User: The target is the bacillithiol system redox-active protein YtxJ from Bacteroidota.

Target sequence: MLHTEQPTSLNWHDLVSLDQLDELVARSHTRPVAIFKHSTRCGISAMAKFQLEHHWDLHPEEVDMYYLDLLTYRPVSNEIAERFGVWHQSPQLIVLRQGEVAYHTSHSAISVRNLRKALAA

Starting nanobody: QVQLVESGGGLVQAGGSLRLSCAASRSNFRILIMGWYRQAPGKQRELVADILLSGIIYYADSVKGRFTIARDNAKNTAYLQMNSLKPEDTAVYYCNALILRQRISRLWGQGTQVTVSS

Computed backbone of the complex, before any changes:
Amino acid sequence: MLHTEQPTSLNWHDLVSLDQLDELVARSHTRPVAIFKHSTRCGISAMAKFQLEHHWDLHPEEVDMYYLDLLTYRPVSNEIAERFGVWHQSPQLIVLRQGEVAYHTSHSAISVRNLRKALAA
Amino acid sequence: QVQLVESGGGLVQAGGSLRLSCAASRSNFRILIMGWYRQAPGKQRELVADILLSGIIYYADSVKGRFTIARDNAKNTAYLQMNSLKPEDTAVYYCNALILRQRISRLWGQGTQVTVSS
């Protein structure tokens, strides 16, 4: 018997304020949280976003995905680098577990495959 | 000392409704996430629903469309409206909160029995 796979599509949560950083750290104590830093003026960012969306096959319970427009919300982008001790990159994907950075990567290494490997570790 | 004060459980017939409430006993800290887990006899505790301070909501697949979570940030209170209850919803329901004082910590309520009879 073949099971119909439940539809999976990437649901971005907008990250637009410093107050949200505390709550996404809190969320990381329930399930992993990923922060995607994206520049609307950068072709590499656009490609990374497309690759995540096009190849997305993770269940919503595996990770909560946050989208950060790093040009519009520069103070949030700066605070992420300071608070988590991860040098800023554009684009960048940062994964939190239990309030700590579990994985980060940037540019062409941003992929669903690499994210899945990091979530399994 | 902070406690989560739960209310609203009980016995209800299948198809019926219950509303759970959970309030923090003090409010000198930020409550980042409020929600409910449940545990049926012989099963592991599972997340039912939670709601972030920003209003982002999660529901377990088993309760989507039947349960609604909301929070009143002024009262540090969350509510879980449980409609179309089924015998499979029978469990102890535990309020849970993730709070920020100096660091993030987790609080649990004492638990509220919900029993759904056929």

Model: All structures and outcomes here come from comparing predicted interfaces, not from measurement.

User: What does Ile56Asp in the binder's CDR2 do?

Model: With Ile56Asp, predicted affinity falls sharply. Isoleucine rests against the target's His13 and Tyr66, whereas aspartate only grazes His13. A short, charged side chain probably covers these rings poorly. The starting design remains the template.

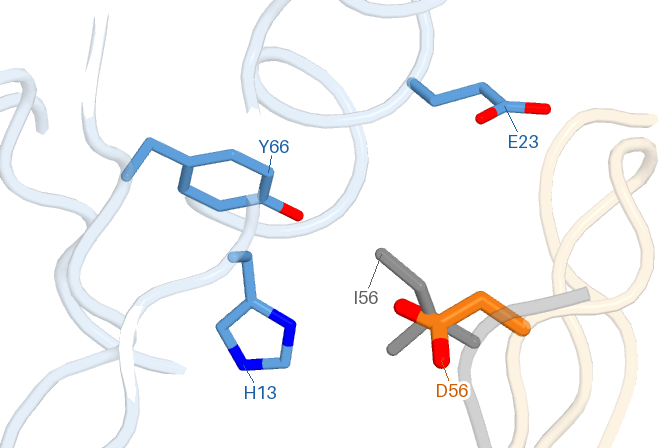
Ile56Asp with target His13, Glu23 and Tyr66, showing the old side chain in gray, the new in orange and target residues in blue. Only one of the repeated predictions is pictured each time, with dashes for its possible hydrogen bonds; a bond that most other predictions lack is treated as absent in the text.

User: What about Ile104Trp in CDR3?

Model: Ile104Trp is predicted to be very damaging. Isoleucine lies against Val25 and Ala26 on a target helix, and the variant cannot be placed reliably. Tryptophan may be too bulky there.

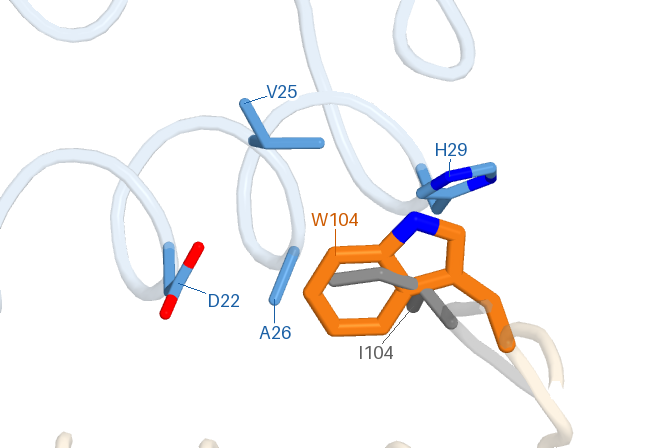
Ile104Trp beside target Asp22, Val25, Ala26 and His29.

User: And Ile33Asp, Tyr58Arg and Leu100Asn together?

Model: This variant comes out far behind in the prediction, with no dependable binding geometry. In the template, Ile33 meets target Ala26 and Arg27, Tyr58 meets target Arg31 and Glu61, and Leu100 meets target Asp22. More polar replacements plausibly spoil that packing, but no single mutation can be blamed.

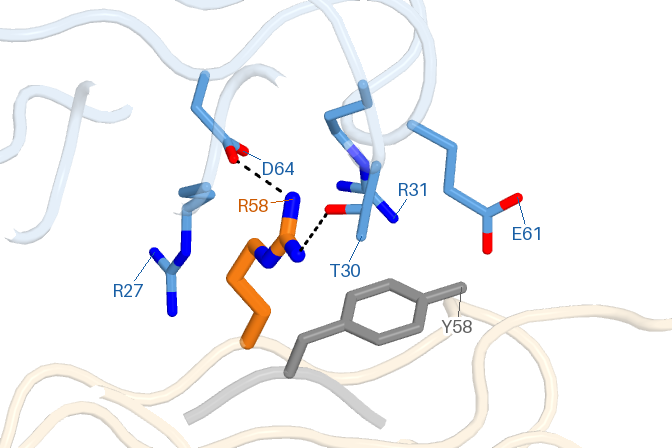
Tyr58Arg with target Arg27, Thr30, Arg31, Glu61 and Asp64.

User: How do Leu53Asn, Ser54Tyr and Tyr58His fare?

Model: Together they make the modelled interaction much weaker. Asn53 gains a backbone hydrogen bond to target Glu23. Tyr54 leans on target Asp19 and Glu23 and keeps its backbone bond, but serine's side-chain bond to Glu23 is gone. His58 stays against target Arg31 and bonds to Asp64 instead of Glu61. Losing the serine hydroxyl may matter, though this variant does not isolate it.

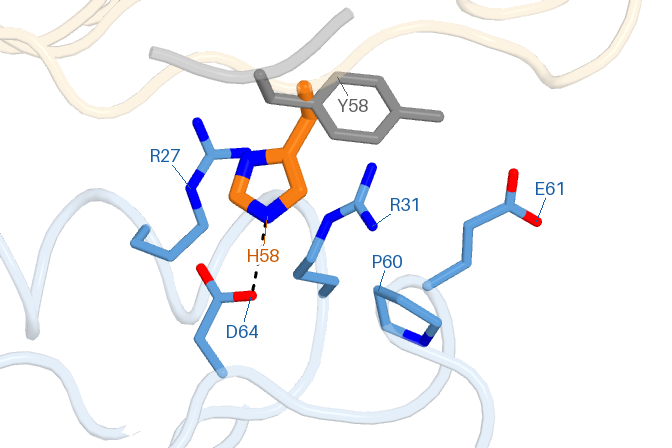
Tyr58His among target Arg27, Arg31, Pro60, Glu61 and Asp64.

User: What happens with Leu53Glu, Gln102Arg and Ser105Arg?

Model: The trio is predicted to be tolerated, with no real change, so the template stays. Leu53 only brushes target Glu23, and glutamate puts a like charge near it. Binder positions 102 and 105 make no lasting contact before or after, while the binder's Arg30 gains packing against target Asp19 and Asp22.

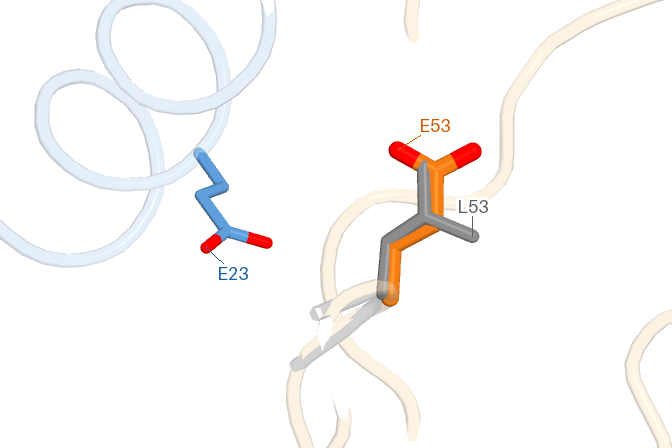
Leu53Glu next to target Glu23.

User: What does Leu52Arg do?

Model: Leu52Arg is predicted to weaken binding greatly. Leucine sits against target Glu23, and with arginine no trustworthy complex emerges. Although arginine could in principle pair with glutamate, this spot may need compact, nonpolar packing.

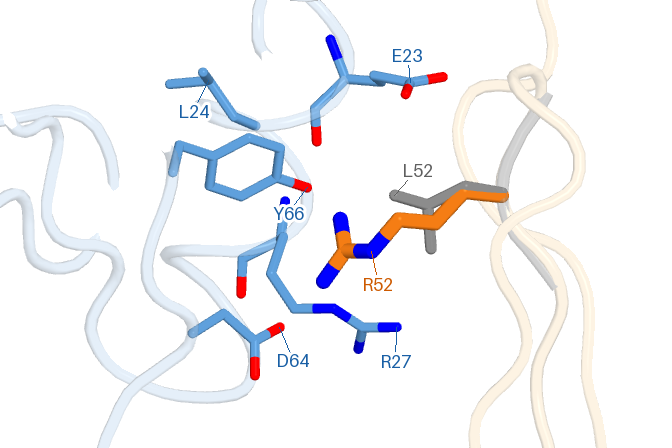
Leu52Arg laid onto the template's pose, with target Glu23, Leu24, Arg27, Asp64 and Tyr66.

User: And Asp50Gln?

Model: Predicted affinity falls with Asp50Gln. Aspartate forms a salt bridge with target Arg27, while glutamine hydrogen-bonds to Arg27 and Thr30 and rests against Thr30. The binder's Tyr58 also loses hold of target Glu61. Neutral hydrogen bonds apparently do not replace the charge pair.

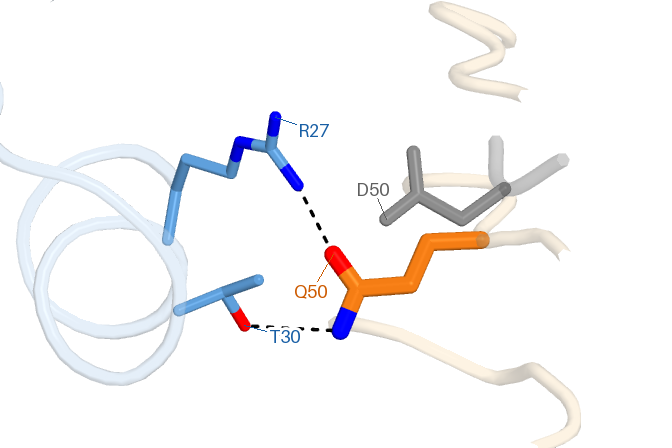
Asp50Gln with target Arg27 and Thr30.

User: What about Leu53Lys?

Model: Leu53Lys is predicted to strengthen binding, and this variant becomes the template. A glancing contact with target Glu23 turns into a backbone hydrogen bond. Binder Arg30 gains packing against target Asp22, while binder Ile104 leaves target Val25. Lysine may suit this acidic region, but no salt bridge appears, so charge is an uncertain explanation.

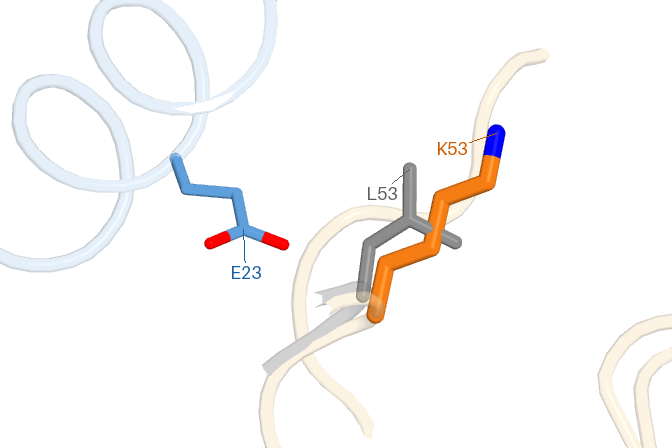
Leu53Lys beside target Glu23.

User: How does the combination of Leu52Phe, Tyr58Asp and Leu98Ser do?

Model: The modelled interaction gets far weaker with these three. Phe52 reaches target Arg27 as well as Glu23, and Asp58 trades packing against target Arg31 and Glu61 for a salt bridge with Arg31. Ser98 hardly reaches target Ala26, which leucine covers, and binder Arg106 loses its hydrogen bonds to target His29 and Thr30. These losses may outweigh the new charge pair.

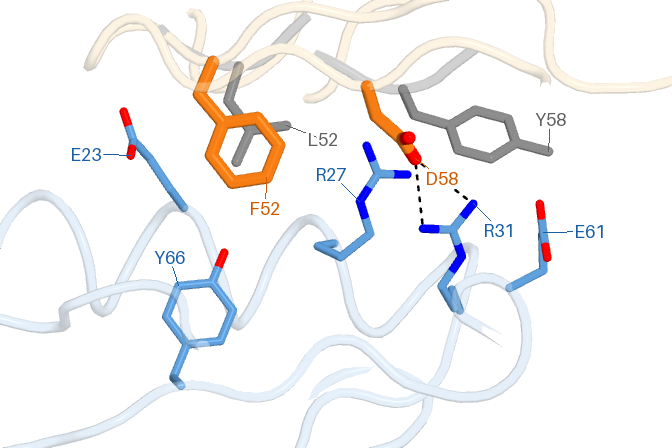
Leu52Phe and Tyr58Asp with target Glu23, Arg27, Arg31, Glu61 and Tyr66.

User: And Leu32Ile, Leu52Phe and Leu98Ile?

Model: This set is predicted to be highly damaging, and it leaves the binder's placement uncertain. The template's leucines lie along the target helix: Leu32 on Asp22, Glu23 and Ala26, Leu52 on Glu23, and Leu98 on Ala26. All three replacements are hydrophobic, so shape probably matters at one or more of these sites.

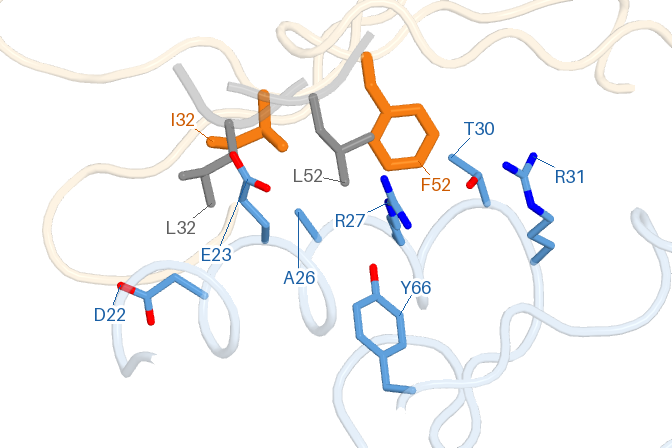
Leu32Ile and Leu52Phe with target Asp22, Glu23, Ala26, Arg27, Thr30, Arg31 and Tyr66.

User: What does Ile56Asp do on the Lys53 template?

Model: Here too, Ile56Asp comes out behind in the prediction. Aspartate gains a hydrogen bond to target Tyr66 but gives up packing against His13, and binder Lys53 loses its backbone bond to target Glu23. Nonpolar contact seems worth more than the new bond.

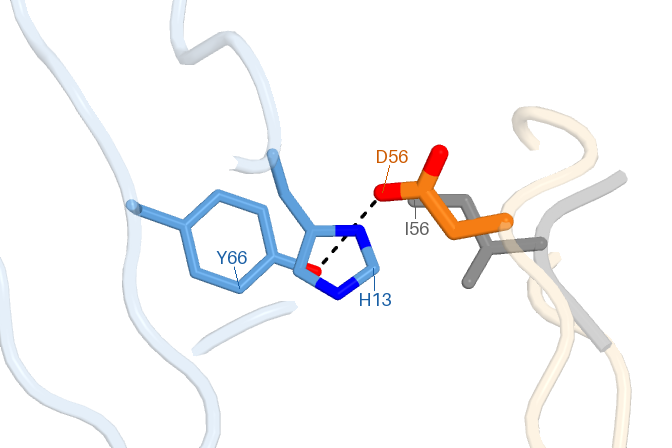
Ile56Asp beside target His13 and Tyr66.

User: What about Leu98Trp in CDR3?

Model: Predicted affinity rises with Leu98Trp, which joins the template. Tryptophan keeps the contact with target Ala26 and extends to His29, so its broad ring probably covers more of the helix. Elsewhere, binder Ile56 regains target Tyr66, binder Ile104 shifts from target His29 to Val25, and binder Arg106 loses its bond to the His29 backbone.

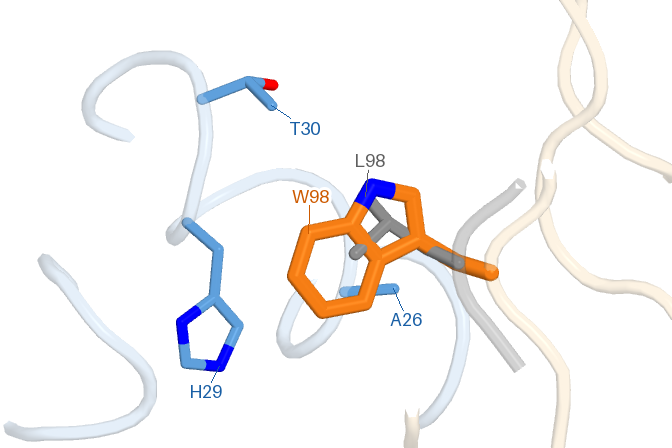
Leu98Trp with target Ala26, His29 and Thr30.

User: How do Phe29Ser, Lys53Glu and Tyr58Phe fare?

Model: Together they are predicted to be advantageous, and all three enter the template. Tyr58 lies against target Arg31 and hydrogen-bonds to Glu61, whereas Phe58, lacking the hydroxyl, settles against target His13, Arg27 and Asp64. Lys53 by now only skims target Glu23, and Glu53 makes a backbone bond to it despite their like charges. Binder position 29 has no stable contact either way. Binder Arg30 swaps a salt bridge with target Asp19 for a bond to its backbone and packing against Asp19 and Asp22. The ring's new seat may help, but the credit cannot be divided.

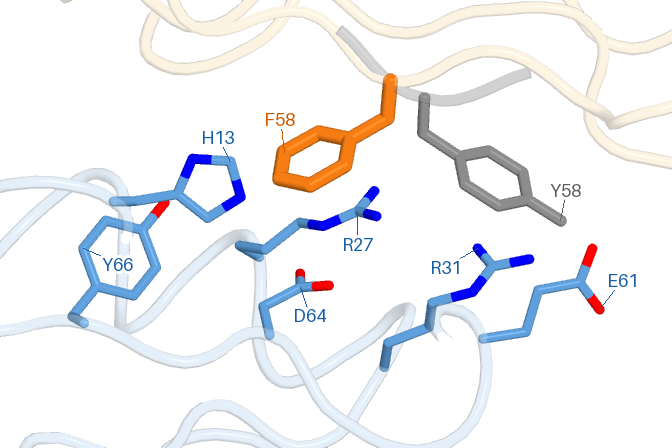
Tyr58Phe among target His13, Arg27, Arg31, Glu61, Asp64 and Tyr66.

User: And Arg30Tyr in CDR1?

Model: Arg30Tyr makes predicted affinity fall steeply. Arginine lies against target Asp19 and Asp22, bonding to the backbone of the first and forming a salt bridge with the second. Tyrosine holds no persistent contact, and binder Phe58 slips from target Arg27 to Arg31. This acidic patch seems to need a long, positive side chain.

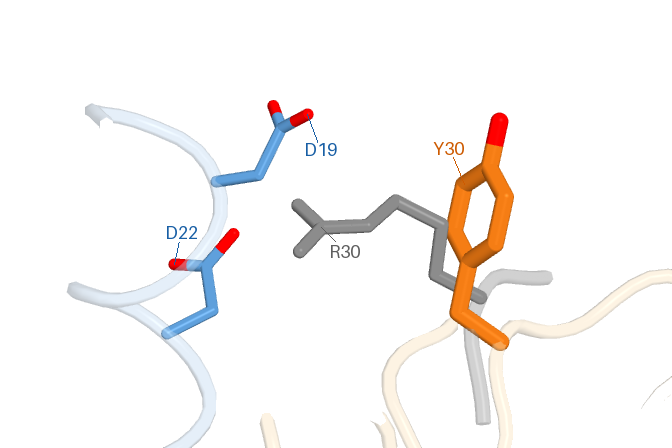
Arg30Tyr with target Asp19 and Asp22.

User: What does Ile56Val do?

Model: Ile56Val comes out about level in the prediction, and the template keeps isoleucine. Valine, one carbon smaller, makes only light contact with target His13 and Tyr66. Since looser packing costs so little, aspartate's penalty here may owe more to charge than to size.

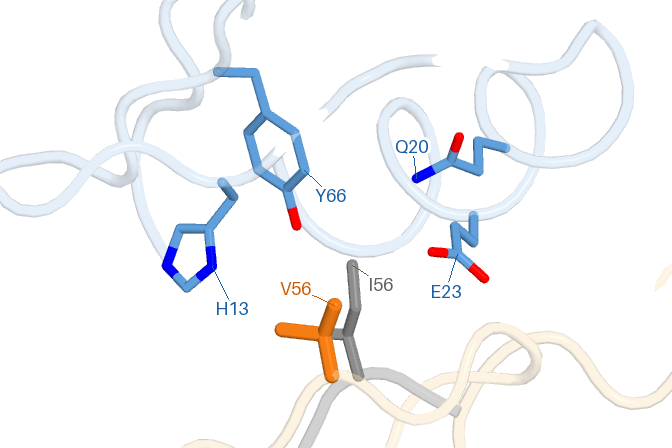
Ile56Val with target His13, Gln20, Glu23 and Tyr66.

User: What about Ser54Asp?

Model: Ser54Asp is predicted to weaken binding severely. Serine bonds to target Glu23 through both backbone and side chain. Aspartate loses both bonds and presses a negative charge against Glu23, which a new bond to target Gln20 apparently cannot offset. The binder's Glu53, Arg30 and Phe58 each lose a contact too.

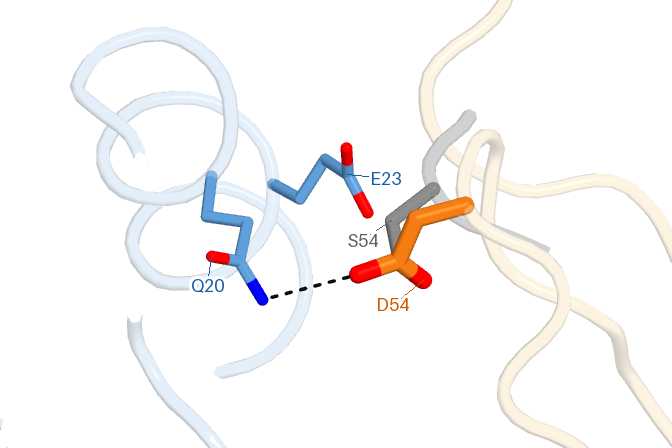
Ser54Asp beside target Gln20 and Glu23.

User: And Asp50Trp, Ser54Asn and Ile56Gln?

Model: That variant comes out far behind in the prediction, without a credible docked arrangement. It replaces the residues that pair with target Arg27, bond to Glu23, and cover His13 and Tyr66. Any of those changes could contribute.

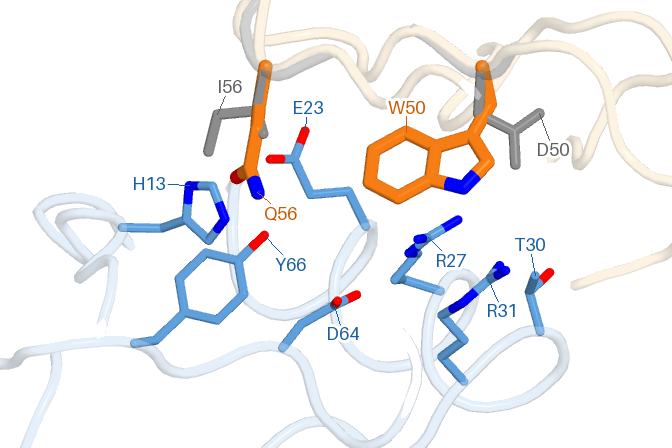
Asp50Trp and Ile56Gln laid onto the template's pose, with target His13, Glu23, Arg27, Thr30, Arg31, Asp64 and Tyr66.

User: Which design is best overall?

Model: The template carrying Phe29Ser, Leu53Glu, Tyr58Phe and Leu98Trp comes out far ahead of the start in the prediction, with a confidently modelled interface.

Final sequence: QVQLVESGGGLVQAGGSLRLSCAASRSNSRILIMGWYRQAPGKQRELVADILESGIIFYADSVKGRFTIARDNAKNTAYLQMNSLKPEDTAVYYCNAWILRQRISRLWGQGTQVTVSS

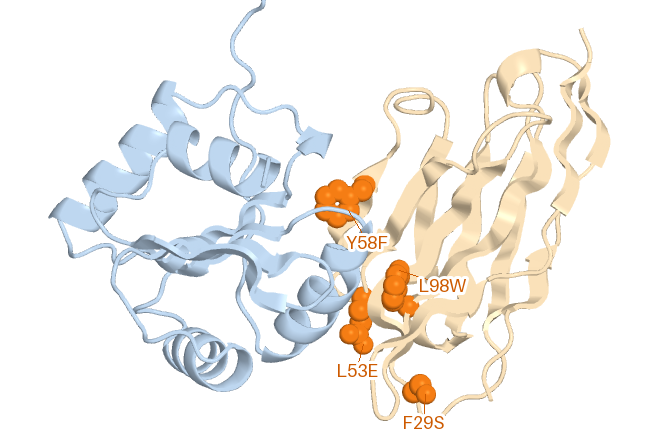
The whole final complex, with the target pale blue, the binder pale orange and side chains that differ from the start as orange spheres.

User: What does this target want from a binder?

Model: The predictions favor polar anchors along the target helix: binder Arg30 at target Asp19 and Asp22, binder Asp50 opposite target Arg27, and the small hydroxyl of binder Ser54 at target Glu23.

Around these they favor nonpolar packing, with tryptophan at binder position 98 over target Ala26 and His29, isoleucine or valine at 56, leucine at 52 and isoleucine at 104. Binder Leu32, Ile33, Phe58 and Leu100 also line the interface, though their support comes only from combined mutations. Position 53 accepts either charge, perhaps because it bonds through its backbone.

The predictions argue against removing the salt bridges, placing aspartate at 54 or 56, and putting arginine at 52 or tryptophan at 104.